User: The target is an EVE domain-containing protein: MTAYWLVKSEPDAFSWDQQVAHGVEPWTGVRNHAAKRNLATMRVGDLAFFYHSNIGREIVGVVQVVREAYPDPTVEADELSRDGSNPWLCVDMRAVGKMPSPVTLAMIKAEPGLADLALVRQSRLSVSSVSPQHWAILCRMGGQMDGWKGAEG
The starting minibinder is: DIRRRFYEILRESREVLRRSREGRRIYRRMRRRVRRGRGSDRSLYWYLRELYNNFLDENYGDDDDN

A model of the two together, with the target as the first chain:
């Protein structure tokens, strides 16, 4: 029933440490239609890897969806559709737990079981789905085998 | 700090975006948004990055720059 995701953030703009400090944070700024469709699919309770993109290039933690998709409040007037509607979405995420060991992009690319992972195949997609099989592999690589205790509450 | 990153992404993207009319239009939108200074610094930075990444996906396909 729980779906799994991966979300990208550049650590100089919004880091895992900032996510932890904020607790619950709106995941705003998505401006790609495939990523938007993924946000629209998310359900409360879904889990996502927090991936540090660009500079970090590693999975560092897990967040949980706590509010399903709603209009992104950071959209400005020049981004509206011709009919004046807001075409972009955000969800709210809360920090669940840190990966015991970060899972680097290099480790991911070296793992044959992850060759079809969207992080590898769609290198610029900022919100991607993760199969249960890929999720389990990534958690094992990061040293987390016993589920995510923070997600229960 | 995050404002320096705005100008870094503009500089990074300029050479690629200037190559086409679509790219030049996108670059002008990015510059205009930076000049207006509205919204949070994080949301502005993410907007710039996503706009450039969308252009790259539409025109260049995947690379190793995950």
């Amino acid at each position: 029933m729980t779906a799994y995701w991966l979300v990208k953030s550049e650590p100089d703009a919004f880091s895992w440490d900032q996510q932890v400090a904020h607790g619950v944070e709106p995941w705003t700024g998505v401006r790609n239609h495939a990523a938007k469709r993924n946000l629209a699919t998310m359900r409360v309770g879904d889990l996502a890897f927090f991936y540090h993109s660009n500079i970090g290039r590693e999975i560092v933690g897990v967040v949980q969806v706590v509010r399903e998709a709603y209009p992104d409040p950071t959209v400005e007037a020049d981004e509206l559709s011709r009919d004046g509607s807001n075409p972009w979405l955000c969800v709210d995420m809360r920090a669940v737990g840190k990966m015991p060991s970060p899972v680097t992009l290099a480790m991911i690319k070296a793992e044959p079981g992850l060759a079809d992972l969207a992080l590898v195949r769609q290198s610029r997609l900022s919100v991607s789905s993760v199969s249960p099989q890929h999720w389990a592999i990534l958690c094992r690589m990061g040293g987390q085998m016993d589920g995510w205790k923070g997600a229960e509450g | 700090d995050i404002r320096r990153r705005f100008y870094e992404i503009l500089r990074e993207s300029r050479e690629v975006l200037r190559r086409s009319r679509e790219g030049r239009r996108i670059y002008r939108r990015m510059r205009r948004r930076v000049r207006r200074g509205r919204g949070s610094d994080r949301s502005l930075y993410w907007y710039l990055r996503e706009l450039y990444n969308n252009f790259l996906d539409e025109n260049y396909g995947d690379d190793d720059d995950n």

Model: Every binding verdict and structure here comes from computation rather than measurement.

User: Binder R5, in helix 1, forms salt bridges with target E10 and D12. Does R5→P leave the target bound more firmly?

Model: Yes, far more firmly in the prediction, and this variant becomes the reference. P5 rests against target D12 and A13, while binder R42 gains contacts with target P26, W27 and T28. Better seating of helix 3 may outweigh the lost salt bridges.

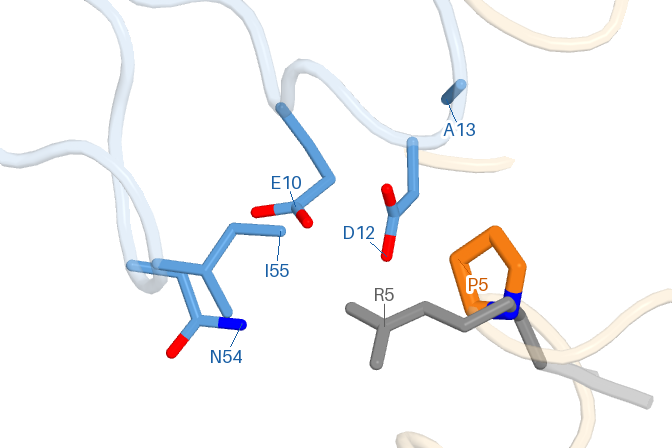
R5→P near target E10, D12 and A13, with the old side chain gray, the new orange and target residues blue. Here and below, any dashes link polar atoms that lie close in one sampled model; the description keeps to bonds found in a majority of the models.

User: Binder Y45, in helix 3, lies against target E10 and A13, and tail residue D65 grazes target S123. Is Y45→N with D65→H likely to hurt the interaction?

Model: Yes, it is predicted to hurt badly. No reliable bound arrangement emerges. Losing the ring may matter, but the two substitutions cannot be separated here.

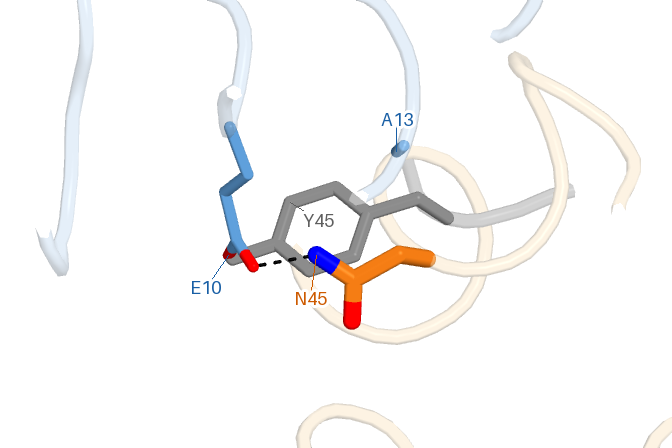
Y45→N beside target E10 and A13.

User: Binder D41, in helix 3, only brushes target A13. Does the D41→F variant outperform the reference?

Model: No, it is predicted to underperform. F41 adds no real packing, and binder R42 loses hydrogen bonds to target P26 and T28. Despite gains elsewhere, the bulky ring may unsettle its neighbour.

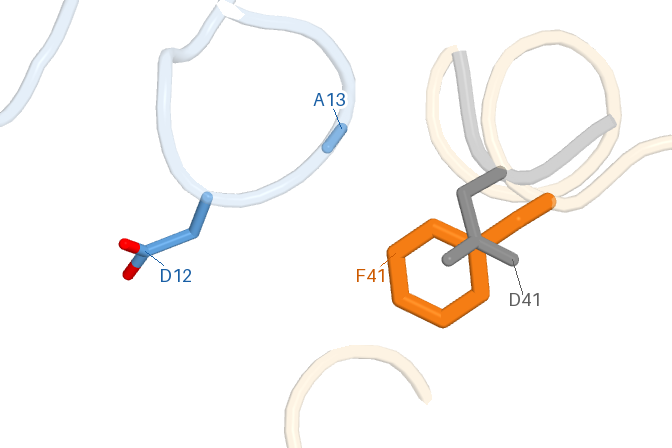
D41→F near target D12 and A13.

User: Binder Y45 sits against target E10 and A13. What is the impact of Y45→R on binding strength?

Model: Predicted strength falls sharply, with no dependable complex. Arginine could in principle pair with target E10, but charge apparently cannot replace tyrosine's fit.

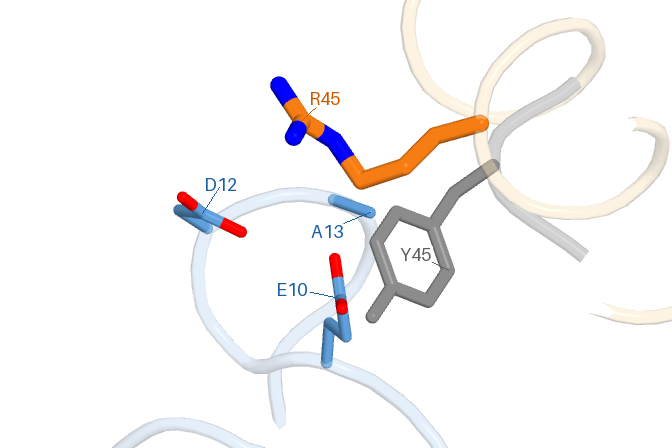
Y45→R with target E10, D12 and A13.

User: In the binder's tail, the G61 backbone hydrogen-bonds to target R124. Is complex formation favoured or disfavoured by G61→D?

Model: Neither, by prediction, so the reference stays. D61 makes no lasting contact, and binder D63 loses its salt bridge to target R124, suggesting that both links are dispensable.

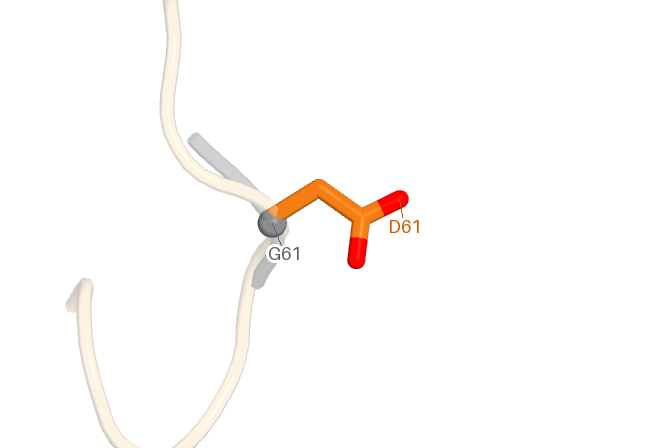
G61→D, with no target residue close enough to draw.

User: Binder R36, in helix 2, forms a salt bridge with target E76. Does R36→E hold the target more firmly?

Model: No, about as firmly in the model, and it is not kept. E36 hardly reaches target E76, and binder R33 loses a hydrogen bond to target T74. The bridge seems peripheral, since even charge reversal is tolerated.

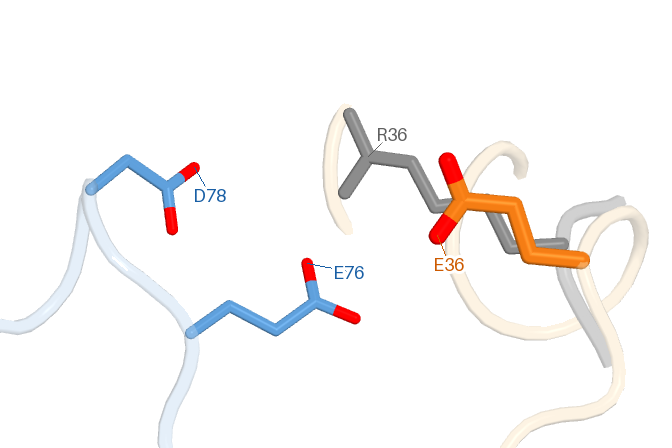
R36→E near target E76 and D78.

User: Binder R33, in helix 2, pairs with target E76 and E79. Binder R42, in helix 3, pairs with target E25, lies against F14 and W27, and hydrogen-bonds to P26 and T28. Is R33→M with R42→M likely to hurt?

Model: Yes, the predicted damage is severe. The binder has no credible placement. Methionine keeps a long side chain but loses arginine's charge and hydrogen-bond donors, which could matter at either site.

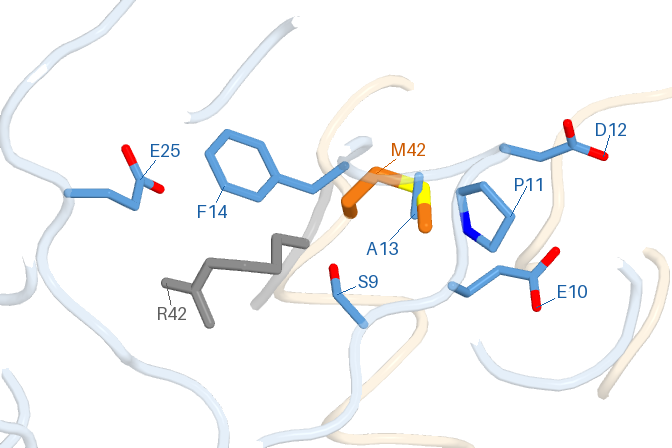
R42→M laid onto the earlier design's pose, near target A13, F14 and E25.

User: Binder D65, in the tail, just skims target S123. Does the D65→S variant outperform the reference?

Model: Yes, it is predicted to, and it becomes the new reference. S65 only brushes target R57, S123 and R124. A small, neutral polar group may suit this spot, though the contacts do not explain the gain.

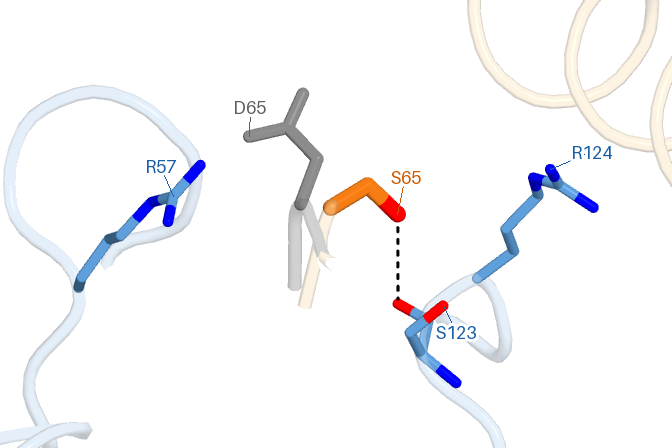
D65→S beside target R57, S123 and R124.

User: Binder S43, in helix 3, hydrogen-bonds to target T28 and T74, and tail residue D62 to target S123. How does S43→N with D62→E affect binding strength?

Model: Computed strength drops greatly. N43 keeps target T74 but loses T28, E62 loses the bond to target S123, and binder R42, Y45 and Y47 each lose a hydrogen bond. Either larger side chain might disturb a close fit.

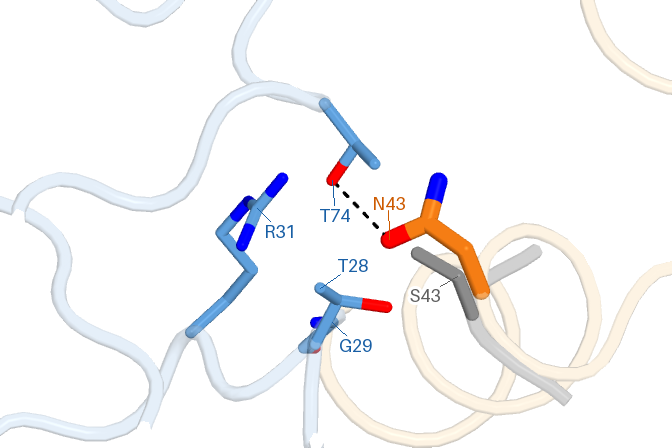
S43→N among target T28, G29, R31 and T74.

User: Binder D57, in helix 3, makes a salt bridge with target R124. Does D57→N favour or disfavour complex formation?

Model: Formation is strongly disfavoured in the prediction, which finds no convincing binding mode. Asparagine is nearly the same size, so the negative charge is probably what counts.

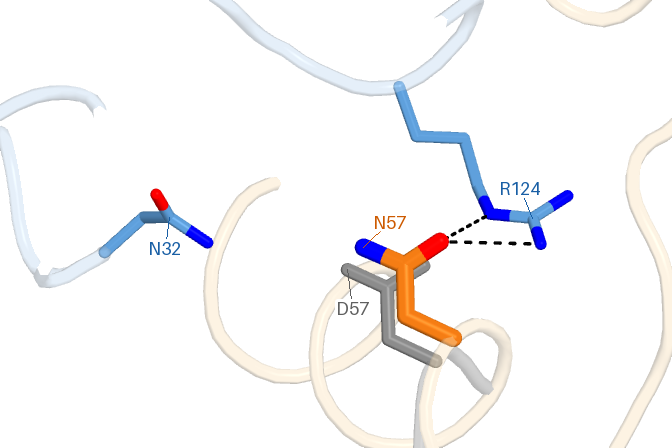
D57→N near target N32 and R124.

User: Binder S65 lightly touches target R57, S123 and R124. Does S65→A give a firmer hold?

Model: No, the predicted hold is weaker. A65 nestles against target S123 and R124, while binder D63 loses a hydrogen bond to target S123 and binder N66 changes partners. The serine hydroxyl may help organise the tail.

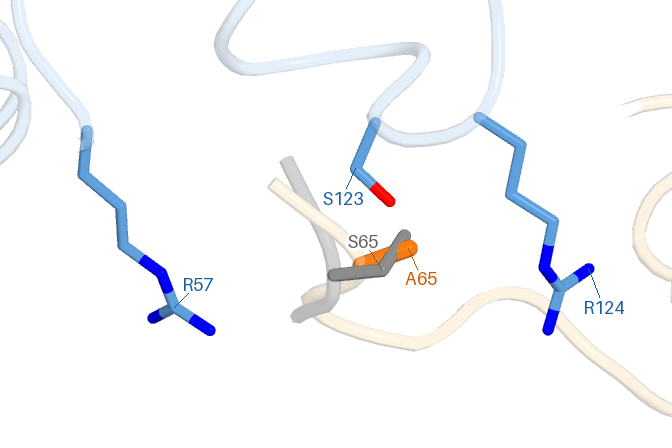
S65→A with target R57, S123 and R124.

User: Binder E50, in helix 3, hydrogen-bonds to target S126 and the backbone of target R31 and N32. Is E50→R likely to harm the interaction?

Model: Yes, it is expected to do great harm. No trustworthy complex is found. Backbone NH groups need an acceptor, whereas arginine is a donor and would probably also repel target R31.

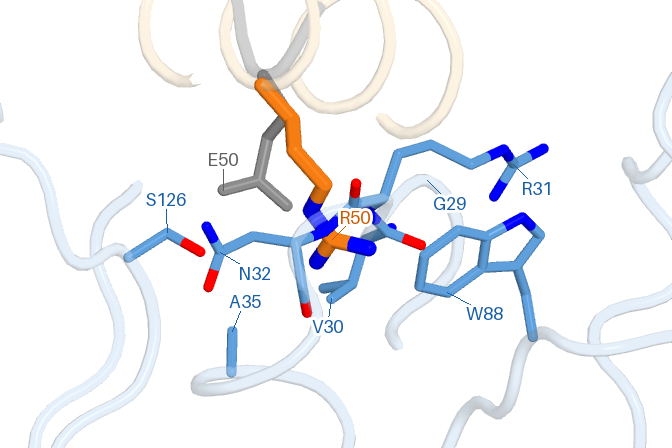
E50→R laid onto the earlier design's pose, near target R31, N32 and S126.

User: Binder W46, in helix 3, presses against target K8, S9 and S126. Does the W46→F variant beat the reference?

Model: No, predicted performance is on par, so W46 stays. F46 contacts target S9, W27 and G29, and binder R49 gains a salt bridge to target E10. A smaller aromatic ring apparently suffices.

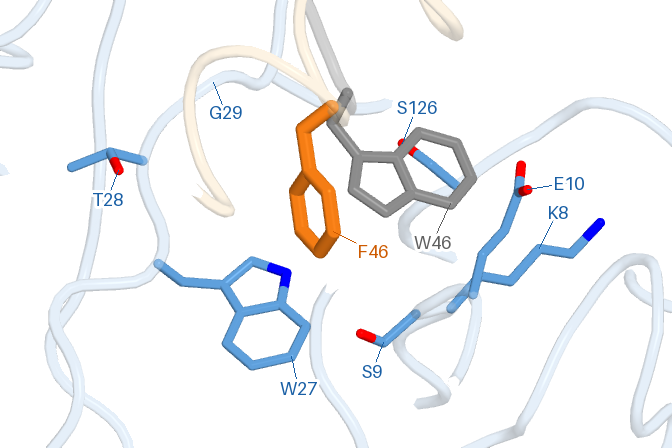
W46→F among target K8, S9, W27, G29 and S126.

User: In the current reference, binder Y45 hydrogen-bonds to target E10 and leans on E10 and A13. What does Y45→F do to binding strength?

Model: Modelled strength decreases steeply. F45 keeps the packing but loses the hydrogen bond, and binder R42 loses contacts with target W27 and T28. Only the hydroxyl is removed, so with the arginine result this suggests a need for tyrosine's precisely placed donor.

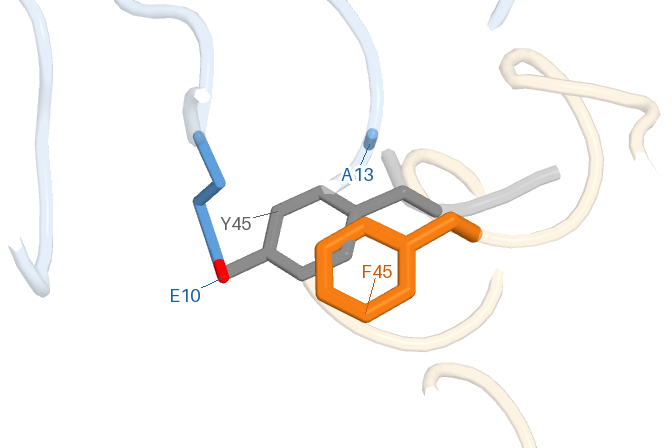
Y45→F against target E10 and A13.

User: Binder R42 contacts target F14 and the stretch from E25 to T28. Is complex formation favoured or disfavoured by R42→W?

Model: Heavily disfavoured, by prediction, with no well-defined docking. Tryptophan cannot form the salt bridge to target E25 and probably cannot reproduce arginine's several hydrogen bonds.

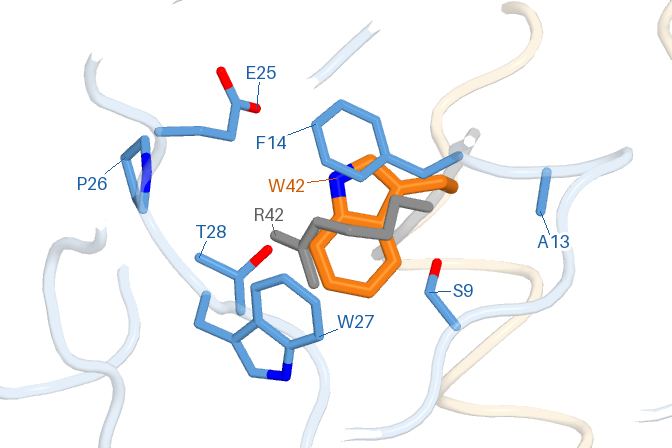
R42→W near target F14, E25, W27 and T28.

User: Binder R42 also makes packing contacts, including with target F14 and W27. Does R42→L grip the target more firmly?

Model: No, far less firmly in the model, again without a reliable placement. Nonpolar packing alone seems insufficient, pointing to arginine's reach and charged tip.

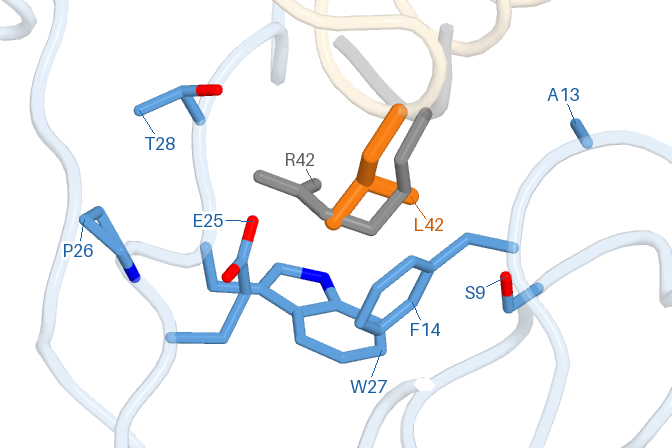
R42→L near target F14, E25, P26 and W27.

User: Binder N54, in helix 3, hydrogen-bonds to target N32 and the target R31 backbone. Is N54→H likely to hurt?

Model: Yes, the predicted loss is large. The bound arrangement becomes uncertain. Histidine can hydrogen-bond too, but its ring probably cannot match the smaller amide's geometry.

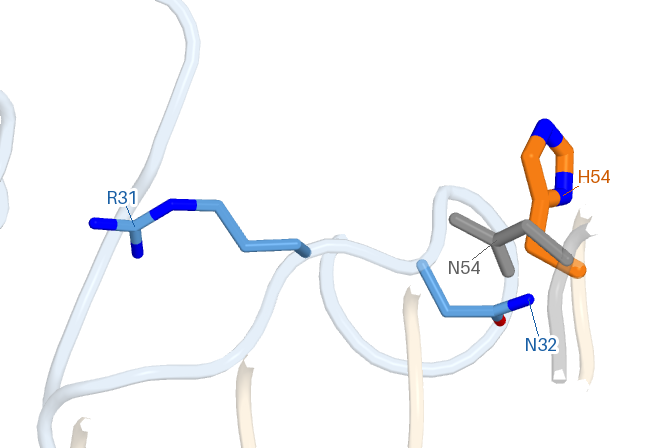
N54→H laid onto the earlier design's pose, beside target R31 and N32.

User: Binder S43 hydrogen-bonds to target T28 and T74, and binder E50 to target R31, N32 and S126. Does the variant with S43→A and E50→D outperform the reference?

Model: Yes, it does in the prediction, and becomes the reference. A43 still rests on target T28, without serine's hydrogen bonds. D50 keeps the backbone bonds to target R31 and N32 but loses S126. Smaller side chains may let the helix sit more snugly, though neither substitution can be credited alone.

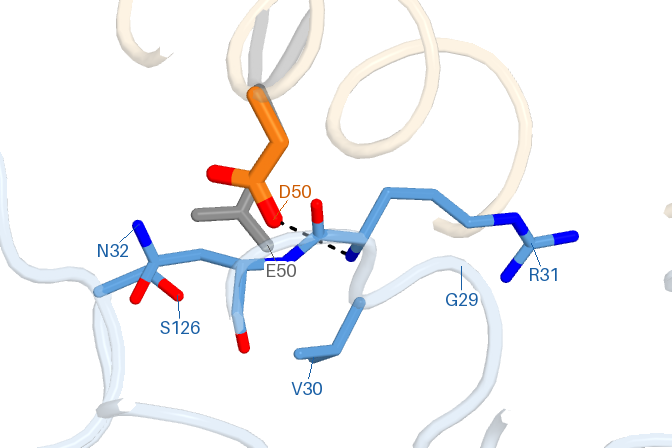
E50→D near target R31, N32 and S126.

User: Binder R38, in the loop before helix 3, grazes target E76. What is the impact of R38→V?

Model: Predicted binding strength is essentially unaffected, so the reference stands. V38 scarcely meets target T74 and E76, suggesting this position contributes little.

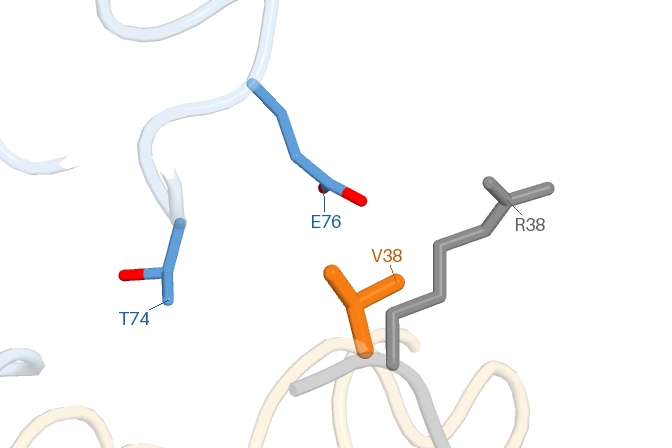
R38→V near target T74 and E76.

User: Which design is best overall?

Model: The one carrying R5→P, S43→A, E50→D and D65→S, predicted to bind far better than the start: DIRRPFYEILRESREVLRRSREGRRIYRRMRRRVRRGRGSDRALYWYLRDLYNNFLDENYGDDDSN

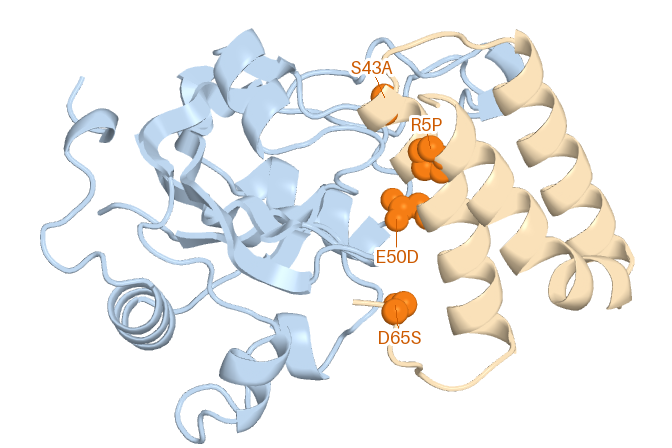
The final complex, with the target pale blue, the binder pale orange and side chains that differ from the start as orange spheres.

User: What does this target want from a binder?

Model: The predictions favour precise polar contacts along binder helix 3. Position 42 needs arginine for target E25 through T28, and 45 needs tyrosine for target E10. An acid at 50 and asparagine at 54 engage target R31 and N32, while aspartate at 57 pairs with target R124. Binder position 46 accepts tryptophan or phenylalanine.

Elsewhere on the binder, they favour proline at 5, serine at 65, and alanine at 43 together with aspartate at 50. Positions 36, 38 and 61 tolerate the substitutions tried. They argue against hydrophobic replacements at 42, removing the hydroxyl at 45, positive charge at 50, neutralising 57, rings at 41 or 54, and enlarging 43 and 62 together.